# Designing a nanobody against a GCN5 family acetyltransferase

The target, a GCN5 family acetyltransferase from Cyanophyceae: MQLRQANIDDIDFILSQERRDEYATFITLWSRDEHNKNITNPDKRYFIIENESGQPSGYVILSGLQSLNRSIELTRIVVTKPGSGYGKRVLPILIKMIFDEYKAHRLWLDVFEHNQRARYVYQTCGFKEEGVLREAVKQGDNYSSLVIMSILESEYYTANT

The starting nanobody, numbered sequentially: QVQLQESGGGLVQAGGSLRLSCTYSGQISDVGAFGWFRQAPGKERETVATIWVANGGTQYADAVKGRFTISRDNAKDTVYLEMNSLKPEDTAVYYCASLSDVRYLGGSANWGQGTQVTVSS

In silico complex, binder last:
Amino acid sequence: MQLRQANIDDIDFILSQERRDEYATFITLWSRDEHNKNITNPDKRYFIIENESGQPSGYVILSGLQSLNRSIELTRIVVTKPGSGYGKRVLPILIKMIFDEYKAHRLWLDVFEHNQRARYVYQTCGFKEEGVLREAVKQGDNYSSLVIMSILESEYYTANT
Amino acid sequence: QVQLQESGGGLVQAGGSLRLSCTYSGQISDVGAFGWFRQAPGKERETVATIWVANGGTQYADAVKGRFTISRDNAKDTVYLEMNSLKPEDTAVYYCASLSDVRYLGGSANWGQGTQVTVSS
């Protein structure tokens, strides 16, 4: 399993994953034009998740590559076969790349407060919860909170001694 | 894994009402929302209504707003769709689904078998 940097020809695959009706409930849908703009933005980076056969199995979006604070956000990670364990296998690869290649000081993400499974998975990968964005996302006619989680550079390199 | 079973479909005259039920069982700890979807002959499946588990929020397709109501009874492990003022255009197979949060790796949908709703003019 590996991460391949995406190019503009991968946008059709990304759109096909985002436009599935069951995903529209949880993913903010970006238009093709928004994806085209974002994939060429030097502050962002798109990756395709490839399985052992080299087939597209998901995608990743990072933001903050030009941050003066060296703070990179895992903005989106989507897997084409939910429940496959691919997400748990790709996270260590992504974390290593972000600290070793992109020289981040901080890697962070948000996750719904009620999503106990995702919070546990991120914790096992070394993320620590650091705060709550109260009622930050509208879901239907109600609001949900996000938990902010992060790994610091020192924590990554201490864990890998 | 979540198992879903729909019931309550049938034949009804325009202007009538139906209540669909979706009984769920199994592991629901990963479920972020339940939804009702429908598919008319020759058309793509479309979202009808959604209810979020954590906050009870609801959302409806424009075509059904004000006529349909989604609700959930945790004591009975059941999601309902109350359909009022039915139109021939509402004729479809209706599916219940449990929806995992796709912002977490491994998000998925589990589908019921569907129940036919036919609205005659």

All structures and binding effects are predictions, not measurements, and may be mistaken.

## CDR3 and the other binding loops

Round 1. What happens when the binder takes Q to H at position 59 and G to P at position 106?

Result: The modelled interface deteriorates. The original residues only graze target G140, P82 and G83, so proline may instead hurt by restricting the backbone. Mutations enter the working design only when it improves, so these are dropped.

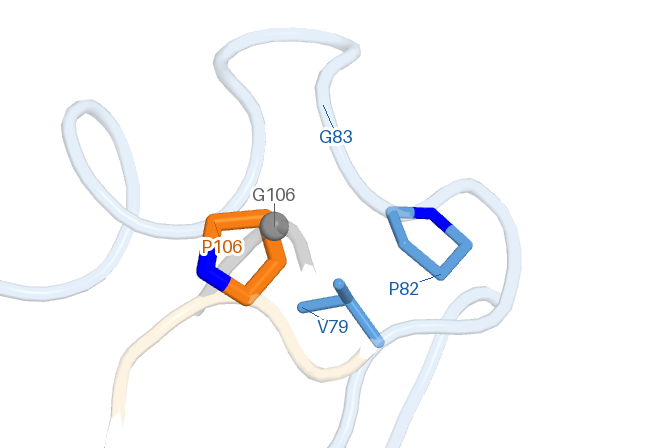
G to P at position 106 (old gray, new orange), with target V79, P82 and G83 (blue). Only one of the repeated predictions is pictured each time, with dashes for its possible hydrogen bonds; the discussion ignores those that don't recur across predictions.

Round 2. What about R to T at position 103 and G to S at position 106?

Result: The pair is predicted to be deleterious. Binder R103 forms a salt bridge with target D110 and rests against F112. Short, uncharged threonine cannot supply that bridge, a plausible cause.

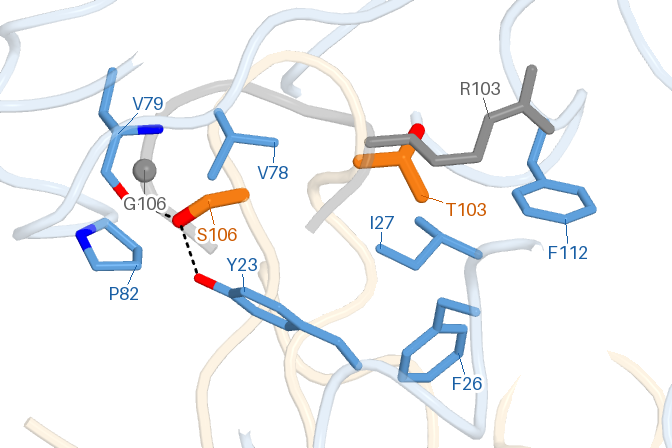
R to T at position 103 and G to S at 106, with target F26, P82 and F112.

Round 3. How do D to R at position 30, V to D at 102 and Y to R at 104 fare?

Result: This is a poorer predicted binder. Its placement is uncertain, but both arginines replace partners of target R117 and may repel it. Aspartate also puts charge where valine met target Y23 and F26.

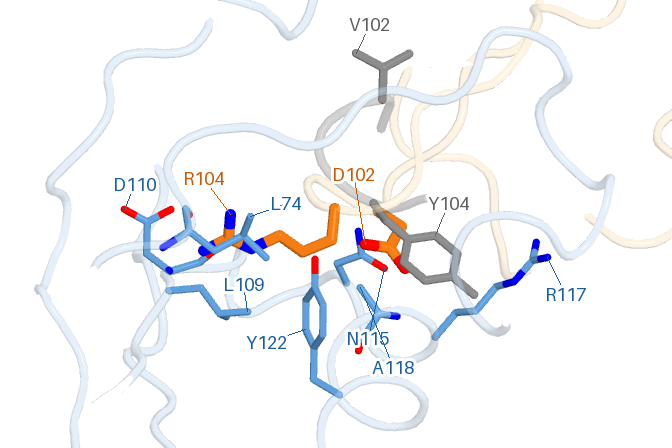
Y to R at position 104 and V to D at 102, overlaid on the earlier pose with target D110 and R117.

Round 4. What follows from D to N at position 101 and Y to D at 104?

Result: The modelled interface deteriorates. Binder D101 touches target F26 and F112, while binder Y104 covers target R117, A118 and V121. Aspartate probably replaces that broad ring poorly.

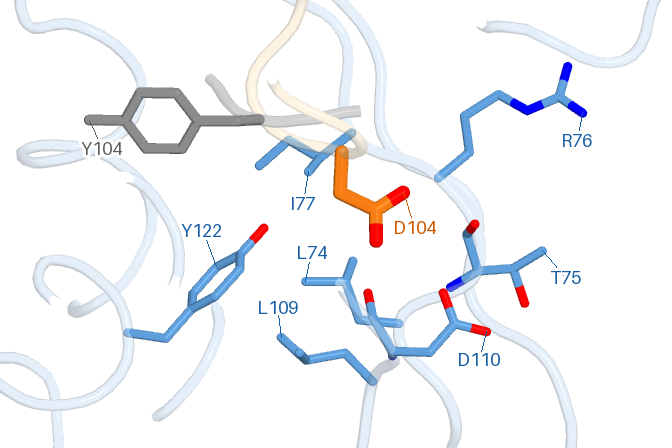
Y to D at position 104, overlaid on the earlier pose with target I77, D110 and Y122.

Round 5. What about S to N at position 100 and Y to F at 104?

Result: The pair is predicted to be neutral and is not kept. No reliable pose emerges, but the tyrosine's hydrogen bond to target R117 may be dispensable if the ring remains.

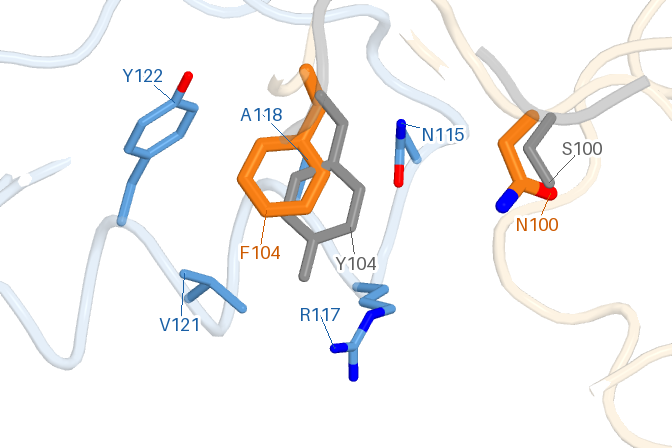
Y to F at position 104 and S to N at 100, with target R117, V121 and Y122.

Round 6. How do G to S at position 57 and L to F at 99 fare?

Result: They give a poorer predicted binder. Binder L99 lies against target E22, T25 and F26, and binder G57 skims the target's D141 loop. Either enlargement could cause crowding.

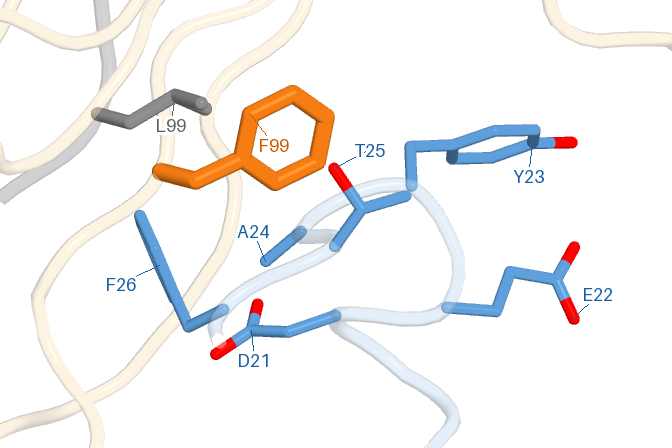
L to F at position 99, with target E22, T25 and F26.

Round 7. What comes of I to T at position 28 and S to R at 100?

Result: The predicted effect is deleterious. The isoleucine has no lasting target contact and the serine only brushes target F26, so contacts do not explain it.

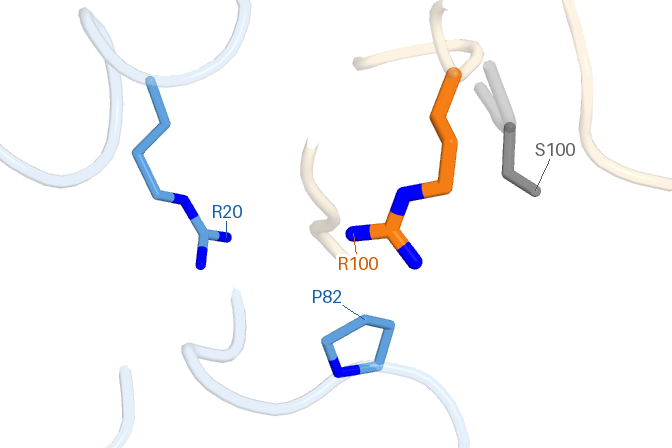
S to R at position 100, with target R20 and P82.

## CDR2 and the middle of CDR3

Round 8. What do W to I at position 52 and N to L at 55 do?

Result: The modelled interface deteriorates. Binder W52 rests on target T25, Q139 and G140, while binder N55 hydrogen-bonds to target S144 and the Y143 backbone. Losing the ring or these side-chain bonds could be responsible.

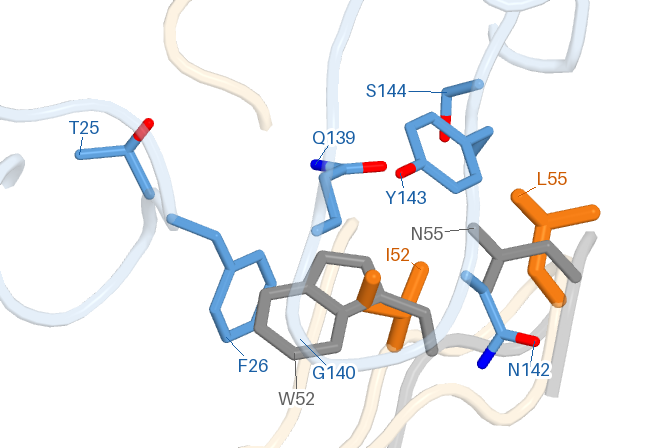
N to L at position 55 and W to I at 52, with target Q139, Y143 and S144.

Round 9. What about W to F at position 52, Y to F at 104 and L to F at 105?

Result: This is a far better predicted binder and becomes the working design. Binder F52 trades target T25 for F26. Binder F104 loses the hydrogen bond to target R117 but adds contact with Y122. Binder F105 keeps target I77, G87 and L91, reaches V121 and forms a backbone hydrogen bond with V79.

The rings seem to suit these largely nonpolar surfaces, although no single mutation can take the credit. Elsewhere, binder D30 loses its salt bridge to target R117.

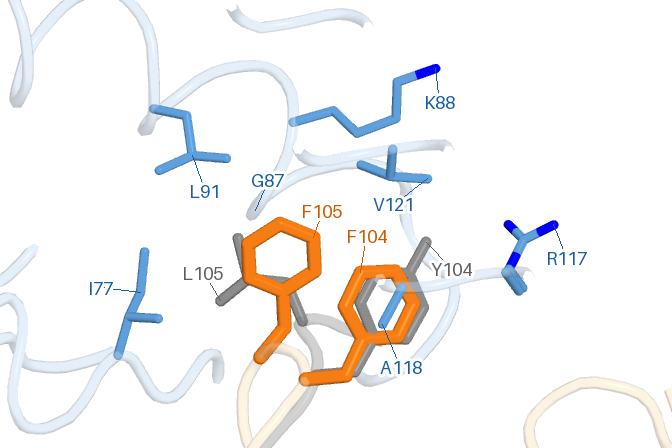
L to F at position 105 and Y to F at 104, with target I77, L91, R117 and V121.

Round 10. How do F to M at position 52, L to A at 99 and S to L at 108 fare?

Result: The modelled interface deteriorates sharply. The ring against target F26, Q139 and G140 disappears, position 99 shrinks, and leucine replaces a small residue beside target P82. Any of these could spoil the fit.

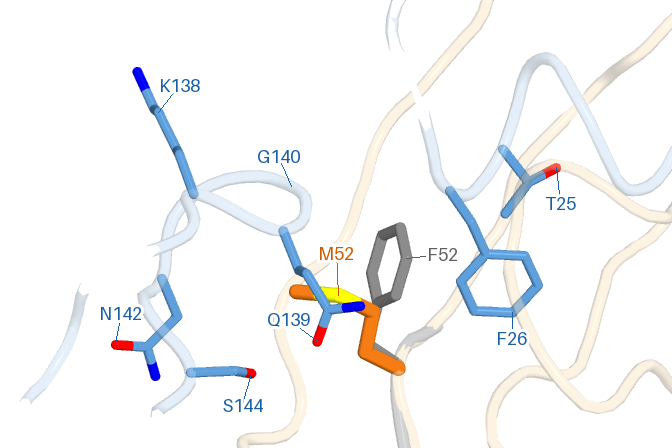
F to M at position 52, overlaid on the earlier pose with target F26, Q139 and G140.

Round 11. What follows from A to P at position 54 and S to T at 100?

Result: The modelled interface improves, and both are kept. Proline retains contact with target H114 and may steady CDR2. The backbones of binder T100 and V31 gain hydrogen bonds to target Y23 and H114, respectively.

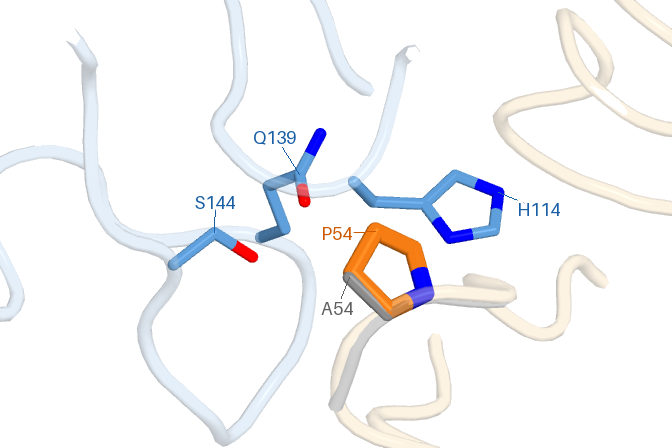
A to P at position 54, with target H114, Q139 and S144.

## Around the target's Y23, F26 and F112

Round 12. What about S to T at position 29, Q to L at 59 and D to N at 101?

Result: The set is predicted to be strongly deleterious. Leucine cannot reproduce binder Q59's hydrogen bond to the target T25 backbone. Removing the charge beside target F112 may also matter, as in round 4.

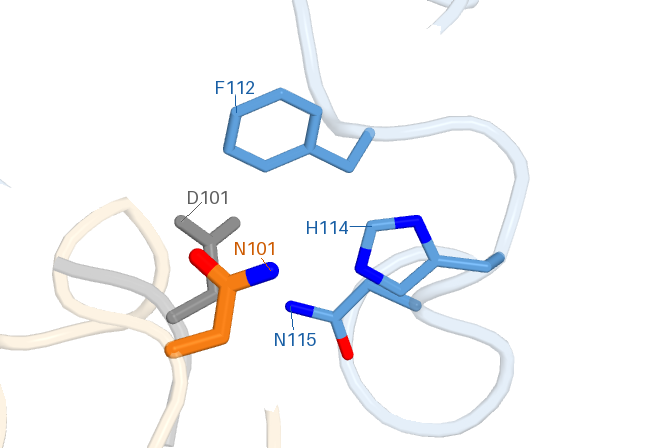
D to N at position 101, with target F112, H114 and N115.

Round 13. What do F to Y at position 52 and V to G at 102 do?

Result: They make a poorer predicted binder. Tyrosine keeps the same target partners, while glycine gives up valine's packing against target Y23 and I27. Contacts alone cannot assign the blame.

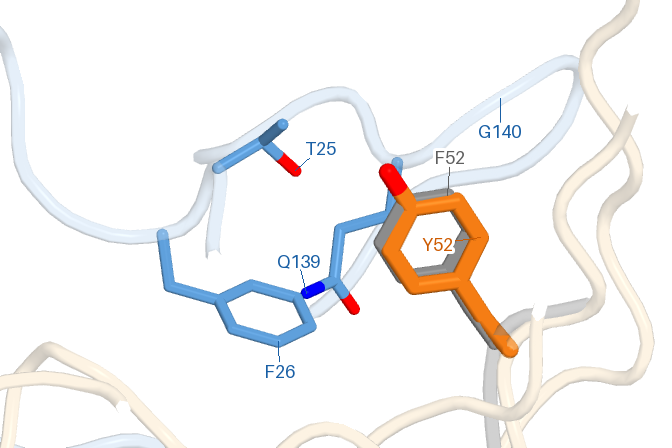
F to Y at position 52, with target F26, Q139 and G140.

Round 14. How do G to Q at position 57 and G to F at 107 fare?

Result: The modelled interface deteriorates greatly. Binder G107 hydrogen-bonds through its backbone to target R19, and binder G57 lies near target D141. Large side chains may obstruct these approaches or distort the loops.

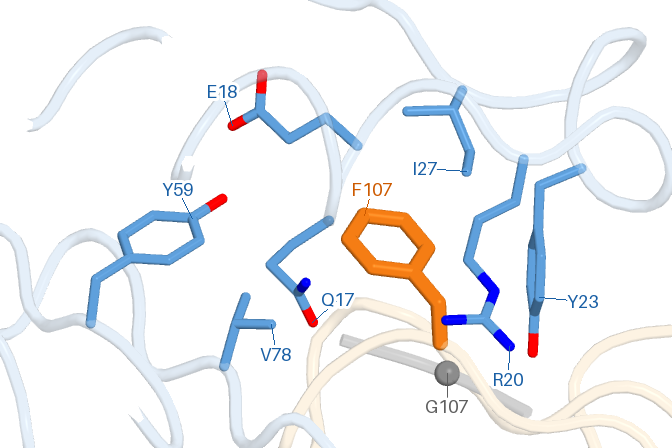
G to F at position 107, with target R20, Y23 and V78.

Round 15. What comes of S to F at position 29 and V to G at 102?

Result: The pair is predicted to be beneficial and joins the working design. Binder F29 makes no persistent target contact and G102 only glancing ones. The gain may be indirect, since binder framework residue R45 now forms a salt bridge with target D21, which binder F37 also touches. Round 13 shares this glycine, suggesting that its partner mutation decides the outcome.

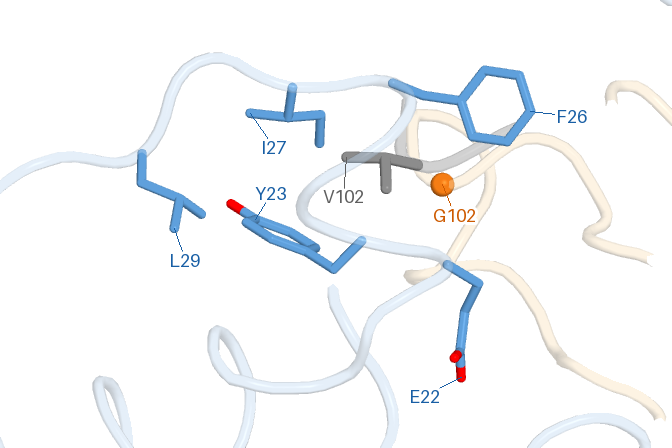
V to G at position 102, with target Y23, F26 and I27.

Round 16. What about D to M at position 101 and G to K at 106?

Result: This is a much poorer predicted binder. Methionine replaces an aspartate that touches target F112 and hydrogen-bonds to N115. Lysine may not fit where glycine skims target Y23, I77 and V78.

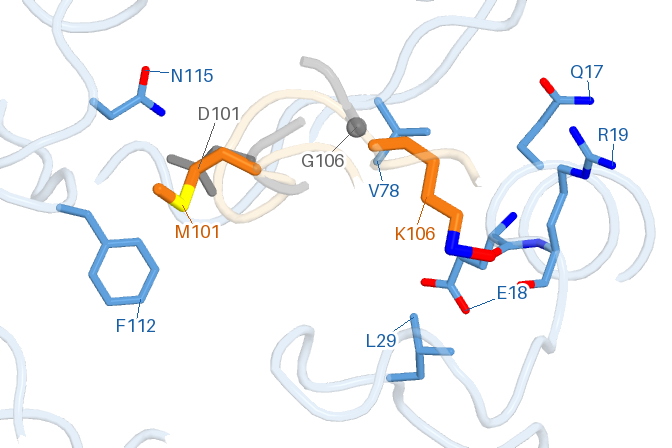
G to K at position 106 and D to M at 101, with target V78, F112 and N115.

Round 17. What follows from P to G at position 54 and R to P at 103?

Result: The predicted effect is strongly deleterious. Glycine nearly loses touch with target H114. Proline meets target A118, V121 and Y122 instead of F26, I27 and F112, and the salt bridges to target D110 and D21 vanish. The new contacts apparently cannot compensate.

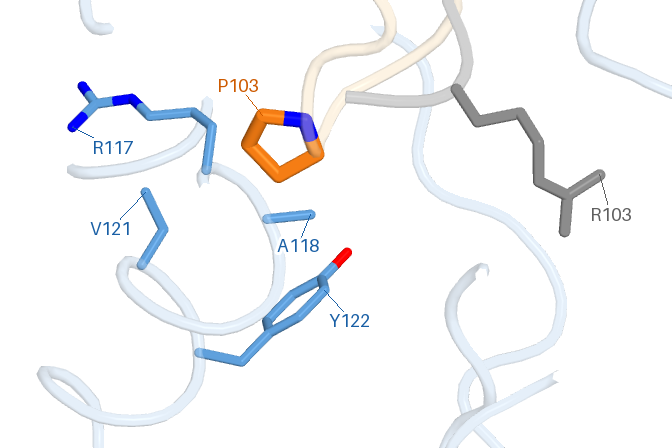
R to P at position 103, with the old binder overlaid on the new pose beside target A118, V121 and Y122.

## The whole interface

The best design, a far better predicted binder than the start, combines rounds 9, 11 and 15: QVQLQESGGGLVQAGGSLRLSCTYSGQIFDVGAFGWFRQAPGKERETVATIFVPNGGTQYADAVKGRFTISRDNAKDTVYLEMNSLKPEDTAVYYCASLTDGRFFGGSANWGQGTQVTVSS

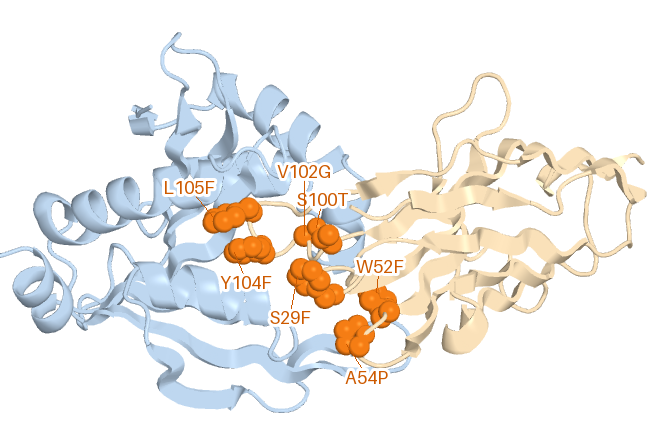
The final complex, with the target pale blue, the binder pale orange and mutated side chains as orange spheres.

The predictions favor phenylalanine at binder positions 52, 104 and 105, facing target F26, the R117–Y122 helix and the I77/L91 patch, respectively. They also favor arginines at 103 and 45 opposite target D110 and D21, aspartate at 101 beside target F112 and N115, and proline at 54 against target H114. Binder N55, Q59 and the T58 backbone supply hydrogen bonds along target G140–S144.

They argue against charge at binder position 104, nonaromatic residues at 52, and replacing the glycines at 57, 106 and 107. Because every round changes several residues, each single-position preference remains an inference.